A phenylalanine sits midway along a greasy helical surface of the target, a bacterial DUF1772 domain-containing protein. The binder facing it is an 84-residue minibinder that makes contact through two helices.

Target sequence: MFGPFALTVAALFTGAAIYINWAEQPARLSLDDAAMLAEWKPAYRRGFQMQASLAVIGFILGTLEWLVTGKVIWLAGGAALLANWPFTIFAIMPVNKILEETPFERANEETRALIERWGMLHGVRSVLGLVSVGLFLWASI

Starting binder: IVVIIIEVIEEDVKLAIFDFLEELLEFLAGFFYTDDDTSEVGVEVVEVLAEILEEARRRFEREIRRRRRRRRRELRRLLRRRRR

Predicted starting complex, target first:
């Protein structure tokens, strides 16, 4: 009976991810360059902690449900959520590194462009979350 | 006979998956300590998941033992038939 908890975790992940793309990114980008970067750094650090944890927890719960029920769709939903880890490592980390190393006093138009790119890449994480929720919902019915 | 081979492979694969989940849980536990935060919620979540995972593994191991006993009985029956 792990499926409902896996779905709940995936929904929490996805809601937070969509909020970042839908609400936080536009608000962040409306600030001047220094303020934008000063907001991004702590928001990313705390958001990463939350989202990375939820992805692992959702994968564990989905895999446990697959082990109990034999329904492979539970494993698939968990894998979709966990895919956020390799995507972040290979696609987002290079951008994150530059942004983390930039002092907010030195933020400029290049920094703004990187944060816009970060937001586009973050959209992939939101889609992966939606895929996971869809798979877990399908498994539940 | 093919059914027995599939069962043994399935059992080995699922035990490896339990090992992998346990490693992921240890990684997650370290993630909370590395945060330099006394996150009681994070530690409690990890502990609850660890107990759930241990119980799930124990249940699966009991099922493996039941399967092994059944397979031995079947083999013994087949060997007796050949001796006749």
């Amino acid at each position: 009976m792990f499926g409902p908890f896996a779905l709940t975790v995936a929904a929490l992940f996805t809601g937070a991810a969509i909020y970042i793309n839908w609400a936080e990114q536009p608000a962040r980008l409306s600030l001047d360059d220094a303020a934008m970067l000063a907001e991004w750094k702590p928001a990313y650090r705390r958001g990463f902690q939350m989202q990375a944890s939820l992805a692992v927890i959702g994968f564990i719960l989905g895999t446990l449900e697959w082990l109990v029920t034999g329904k492979v769709i539970w494993l698939a939903g968990g894998a979709a959520l966990l895919a956020n880890w390799p995507f972040t490592i290979f696609a987002i980390m290079p951008v994150n590194k530059i942004l983390e190393e930039t002092p907010f006093e030195r933020a400029n138009e290049e920094t703004r462009a990187l944060i816009e790119r970060w937001g586009m890449l973050h959209g992939v994480r939101s889609v992966l979350g939606l895929v996971s929720v869809g798979l877990f919902l399908w498994a539940s019915i | 006979i093919v059914v027995i081979i599939i069962e043994v492979i399935e059992e080995d694969v699922k035990l490896a998956i339990f090992d992998f989940l346990e490693e992921l849980l240890e990684f997650l536990a370290g993630f909370f300590y590395t945060d330099d935060d006394t996150s009681e919620v994070g530690v409690e979540v990890v502990e609850v998941l660890a107990e759930i995972l241990e119980e799930a593994r124990r249940r699966f191991e009991r099922e493996i033992r039941r399967r092994r006993r059944r397979r031995r009985r079947e083999l013994r029956r087949l060997l007796r038939r050949r001796r006749r």

Every structure and outcome here comes from computational prediction, not from measured affinity. Replacements are always in the binder, and each variant is compared with the parent sequence, the best design so far.

What happens with Leu24 to Arg and Phe27 to His, in the first helix, where the old residues touch target Phe59 and Trp85, respectively? The variant is predicted to bind far more weakly, and the parent sequence stays. No reliable pose emerges, probably because charged or polar groups are poor partners for these nonpolar surroundings.

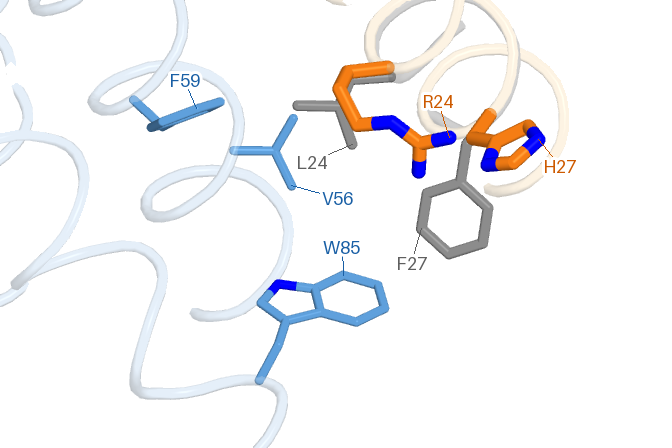
Leu24 to Arg and Phe27 to His near target Val56, Phe59 and Trp85, with old side chains gray, new ones orange and target residues blue. Here and below, any dashes link polar atoms that lie close in one sampled model; the discussion ignores those that don't recur across predictions.

Binder Leu28 rests on target Ser53, Val56 and Ile57, while second-helix Val45 grazes target Ile57. What follows from Leu28 to Glu and Val45 to Phe? Predicted binding is weaker, so neither is kept. The complex is uncertain, but burying a carboxylate against hydrocarbon is a plausible cost.

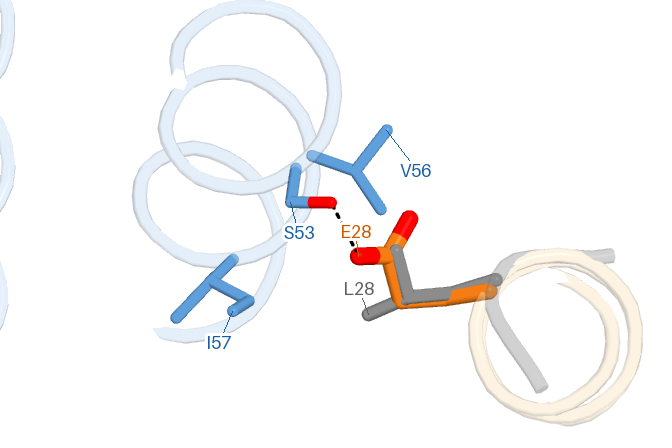
Leu28 to Glu beside target Ser53, Val56 and Ile57.

How do Phe31 to Leu and Ile52 to Lys fare, when the phenylalanine covers target Phe48, Gln49 and Ala52 and the isoleucine meets target Phe2? Predicted binding is about the same, and the parent sequence stands. Binder Leu31 only brushes target Ser53, a loss of contact with surprisingly little effect. Lysine still reaches target Phe2, perhaps using its hydrocarbon stem.

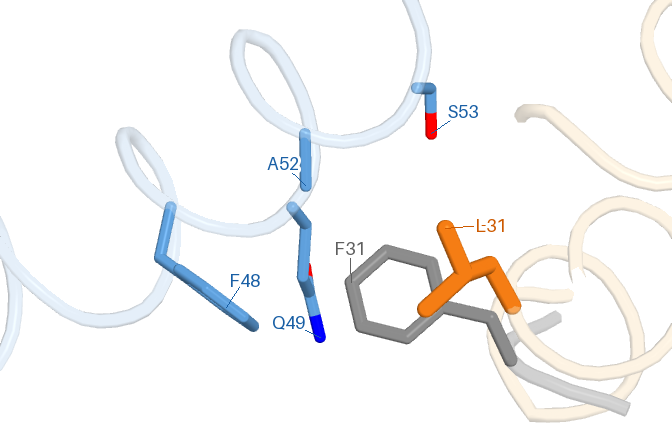
Phe31 to Leu among target Phe48, Gln49, Ala52 and Ser53.

Binder Leu25 skims target Ile60, and binder Leu53 lies against target Leu64. What do Leu25 to Val and Leu53 to Val do? This variant is predicted to bind more tightly and becomes the parent sequence. Both valines touch the target only lightly, but binder Leu24 gains target Ile60. Shorter side chains may let the helices settle closer.

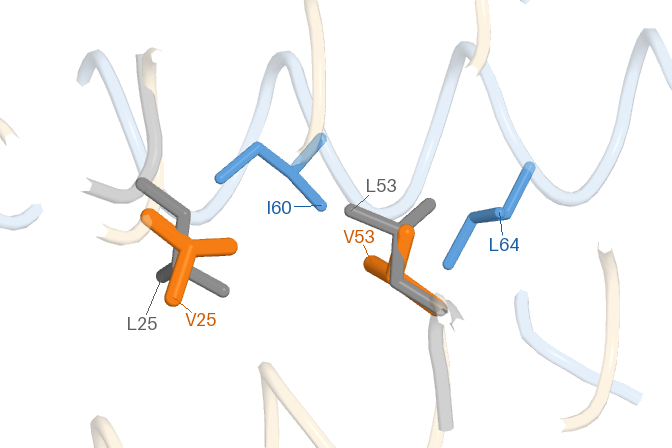
Leu53 to Val and Leu25 to Val near target Ile60 and Leu64.

What about Ile17 to Thr, Leu24 to Met and Thr38 to Phe? Beforehand, the isoleucine touches target Trp66 and Leu67, the leucine touches target Phe59 and Ile60, and the threonine, in a loop, has no steady partner. Tighter binding is predicted, and all three carry forward. Binder Thr17 keeps both contacts, Met24 adds target Val56 and Leu82, and Phe38 meets target Gln49. Binder Asp37 also gains a salt bridge to target Arg46. Broader packing probably helps, though no single replacement can claim the gain.

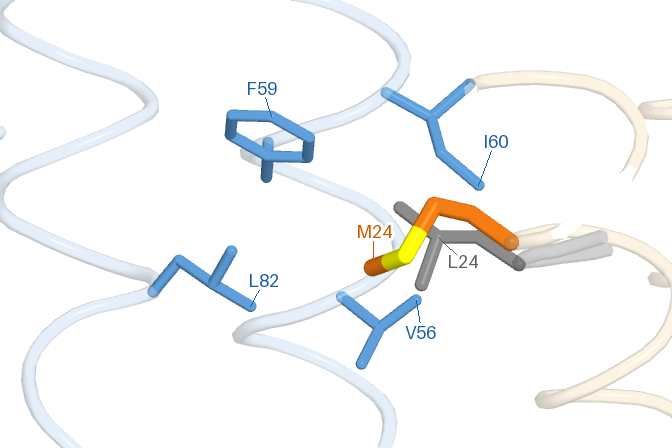
Leu24 to Met among target Val56, Phe59, Ile60 and Leu82.

Binder Leu21 nestles against target Ile60, Thr63 and Leu64, and binder Leu49 against target Ile57 and Ile60. What comes of Leu21 to Arg with Leu49 to Phe? The variant is predicted to bind far more weakly and is dropped. It has no dependable pose; a buried charge, a crowding ring or both could be responsible.

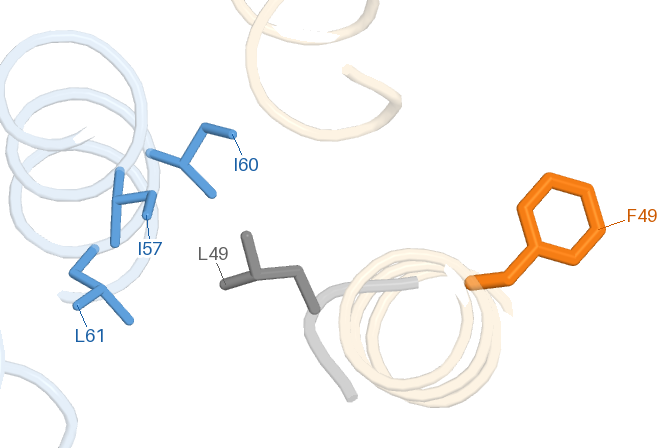
Leu49 to Phe, overlaid on the parent sequence's pose, near target Ile57, Ile60 and Leu61.

Do Ile52 to Glu and Ala56 to Tyr matter, given that the isoleucine contacts target Phe2 and the alanine just reaches target Phe2 and Leu64? Predicted binding hardly moves, and neither is adopted. Glutamate retains target Phe2, while tyrosine lies against target Phe2 and Val68. Extra contact here apparently need not bring a net gain.

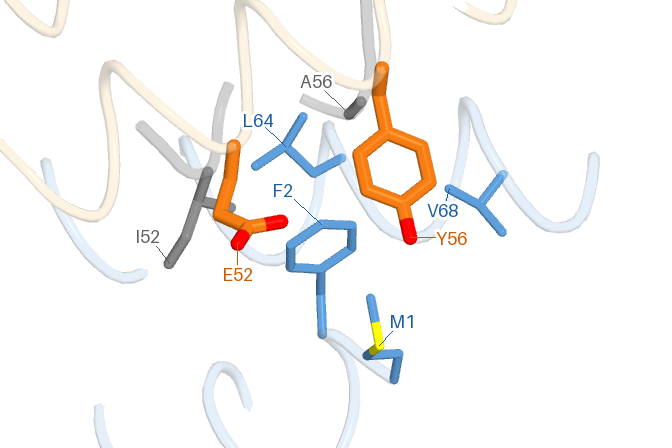
Ala56 to Tyr and Ile52 to Glu near target Met1, Phe2, Leu64 and Val68.

What results from Leu21 to Ser, facing target Ile60, Thr63 and Leu64, together with Asp37 to Glu, where the aspartate pairs with target Arg45 and Arg46? Much weaker binding is predicted, leaving the parent sequence in place. The binder cannot be placed with confidence. Since glutamate preserves the charge, losing leucine's nonpolar bulk seems the likelier cause.

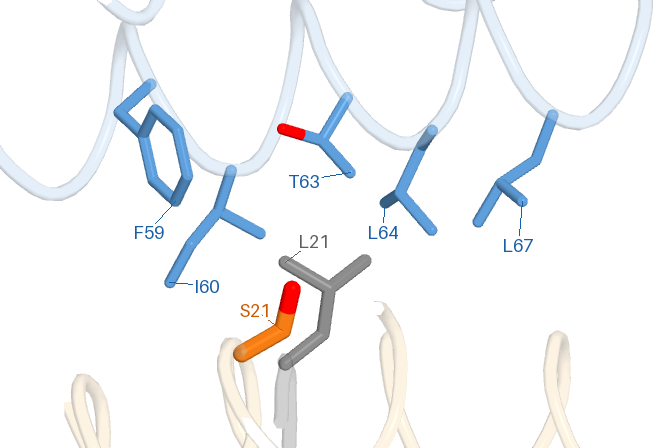
Leu21 to Ser beside target Phe59, Ile60, Thr63, Leu64 and Leu67.

Binder Phe20 leans on target Phe59, next to binder Leu21 on target Ile60, Thr63 and Leu64. How do Phe20 to Ala and Leu21 to Met compare? They are set aside, as the variant is predicted to bind far more weakly. Methionine keeps leucine's partners, but alanine has none, and binder Thr17, Met24 and Leu28 each lose a contact. Although binder Phe38 gains target Arg46, the first helix seems less well seated.

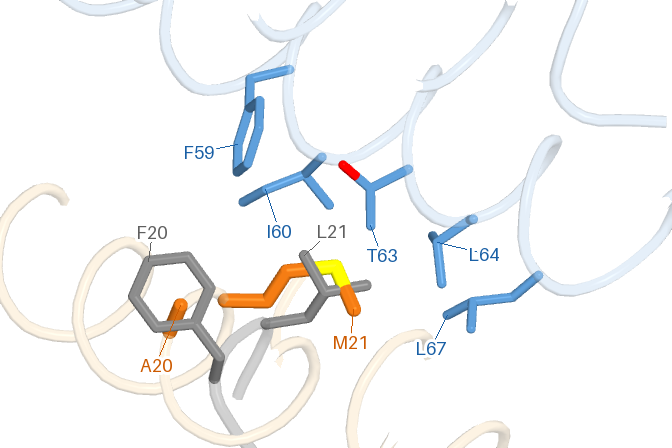
Leu21 to Met and Phe20 to Ala near target Phe59, Ile60, Thr63, Leu64 and Leu67.

Where do Lys14 to Leu and Phe20 to Tyr lead, starting from contacts with target Leu67 and Phe59, respectively? Predicted binding weakens sharply, and both are discarded. No trustworthy pose is available to explain why; the added hydroxyl and the lost lysine are both suspects.

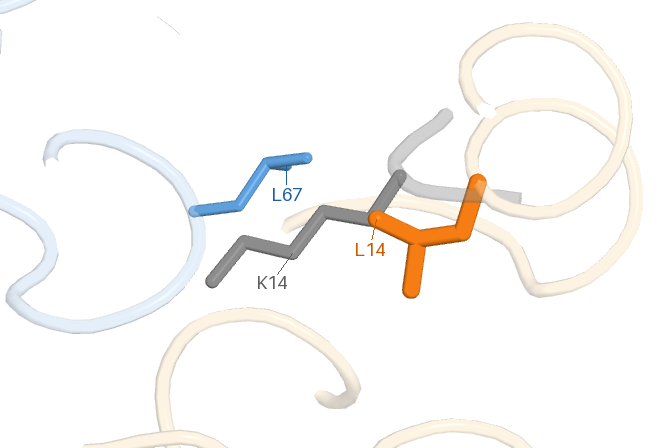
Lys14 to Leu beside target Leu67.

Binder Met24 spans target Val56, Phe59, Ile60 and Leu82, and binder Phe27 meets target Trp85. What is the effect of Met24 to Leu and Phe27 to Tyr? The variant is predicted to bind more weakly and is not kept. Leucine reaches only target Phe59 and Ile60, and tyrosine scarcely meets target Trp85. Methionine's longer reach may matter, though the tyrosine could share the blame.

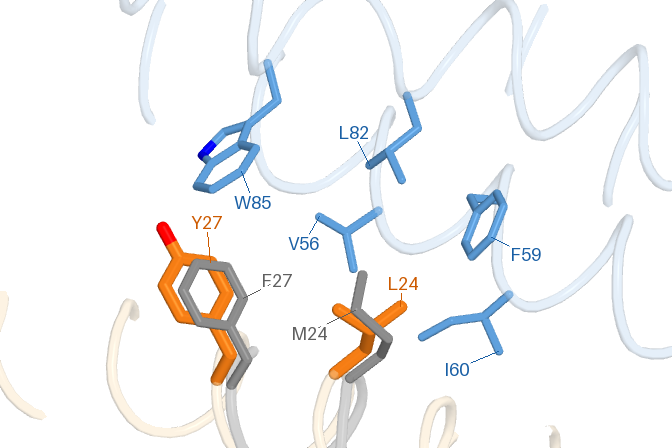
Met24 to Leu and Phe27 to Tyr among target Val56, Phe59, Ile60, Leu82 and Trp85.

What of Leu28 to Phe and Phe31 to Tyr? The leucine touches target Ser53, Val56 and Ile57, and the phenylalanine now touches target Phe48, Gln49, Ala52, Ser53 and Trp85. Weaker binding is predicted, so the parent sequence remains. Binder Phe28 holds the same partners, but Tyr31 keeps only target Phe48, and the salt bridge to target Arg46 disappears. Added bulk may displace this end of the helix.

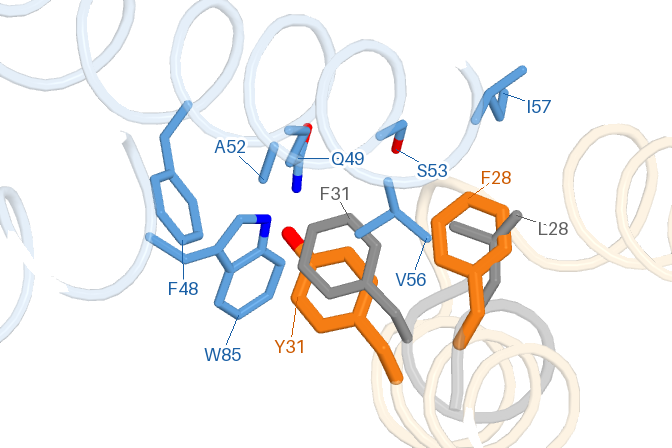
Phe31 to Tyr and Leu28 to Phe near target Phe48, Gln49, Ala52, Ser53, Val56, Ile57 and Trp85.

Binder Asp35 hydrogen-bonds to target Gln49, while binder Ile52 touches target Phe2. How do Asp35 to Asn and Ile52 to Ala turn out? Predicted to bind more tightly, this variant becomes the parent sequence. Both residues keep their partners, although the hydrogen bond goes, and binder Leu49 gains target Leu61. That contact also appears in variants with unchanged outcomes, so the contacts leave this gain unexplained.

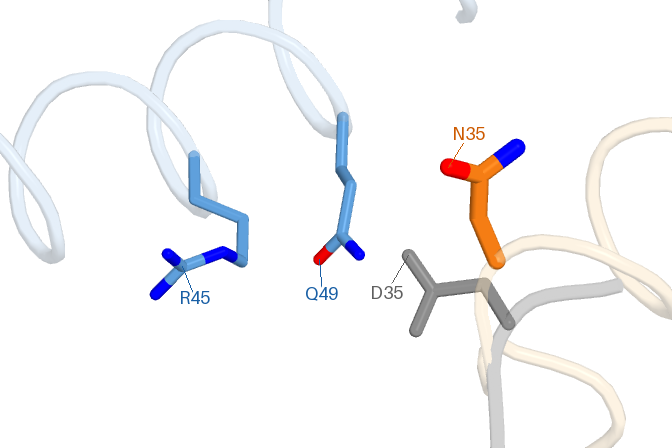
Asp35 to Asn near target Arg45 and Gln49.

What happens with Phe20 to Gln, opposite target Phe59, and Leu21 to His, opposite target Ile60, Thr63 and Leu64? The variant is predicted to bind much more weakly and is rejected. No convincing complex forms in the model, probably because these polar groups would shed water without finding enough hydrogen-bond partners.

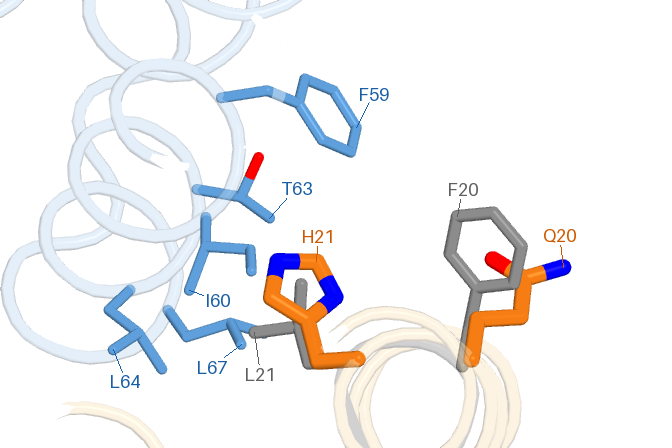
Leu21 to His and Phe20 to Gln beside target Phe59, Ile60, Thr63, Leu64 and Leu67.

Does anything change with Lys14 to Gln, Ser39 to Gly and Ile64 to Leu, when only the lysine has steady contacts, with target Trp66 and Leu67? Predicted binding is essentially level, and none is retained. Glutamine keeps target Leu67, and binder Asp37 gains a salt bridge to target Arg45. Small gains and losses may cancel.

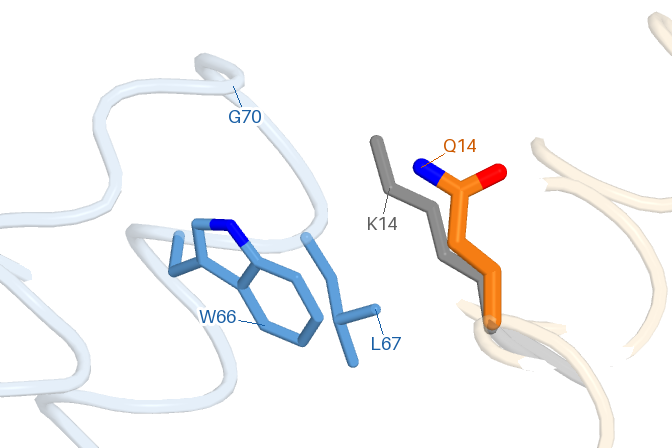
Lys14 to Gln near target Trp66, Leu67 and Gly70.

Binder Phe18 rests on target Leu67, and binder Ala52 on target Phe2. What do Phe18 to His and Ala52 to Leu bring? The prediction is weaker binding, and the parent sequence holds. Both contacts persist and so offer little explanation, though histidine may be too polar a partner for leucine.

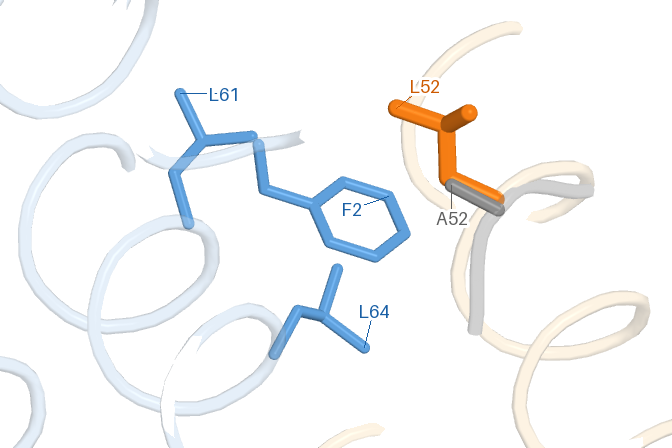
Ala52 to Leu near target Phe2, Leu61 and Leu64.

The best design carries Ile17 to Thr, Leu24 to Met, Leu25 to Val, Asp35 to Asn, Thr38 to Phe, Ile52 to Ala and Leu53 to Val. It has a confidently modelled interface and is predicted to bind far more tightly than the starting binder.

Final binder: IVVIIIEVIEEDVKLATFDFLEEMVEFLAGFFYTNDDFSEVGVEVVEVLAEAVEEARRRFEREIRRRRRRRRRELRRLLRRRRR

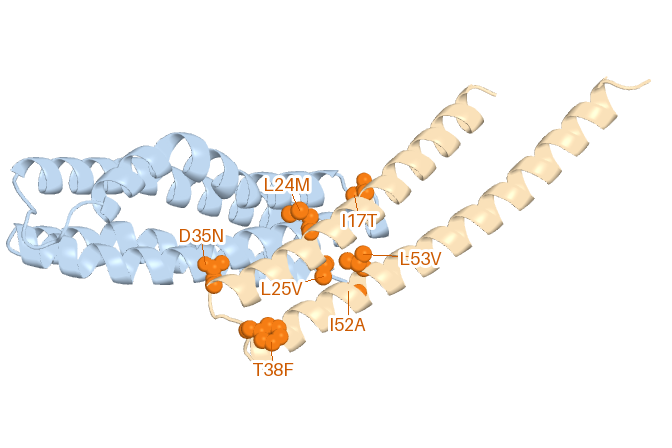
The whole final complex, with the target pale blue, the binder pale orange and side chains that differ from the start as orange spheres.

The predictions favor a nonpolar stripe along the binder's first helix: Phe18 on target Leu67, Phe20 on target Phe59, Leu21 on target Ile60, Thr63 and Leu64, a flexible Met24 reaching target Leu82, Phe27 on target Trp85, and Leu28 on target Val56 and Ile57. Binder Phe31 extends the stripe, although one variant tolerates leucine there. On the second helix, Leu49 covers target Ile57, Ile60 and Leu61. Small side chains at binder positions 25, 52 and 53 accompany predicted gains, and position 52 also tolerates charge.

The predictions disfavor charged or polar residues at binder positions 20, 21, 24 and 28, and tyrosine at 20, 27 or 31. Every variant that gives up Phe20 or Leu21 is predicted to bind far more weakly. Because the replacements always come in groups, each preference for a single position remains an inference.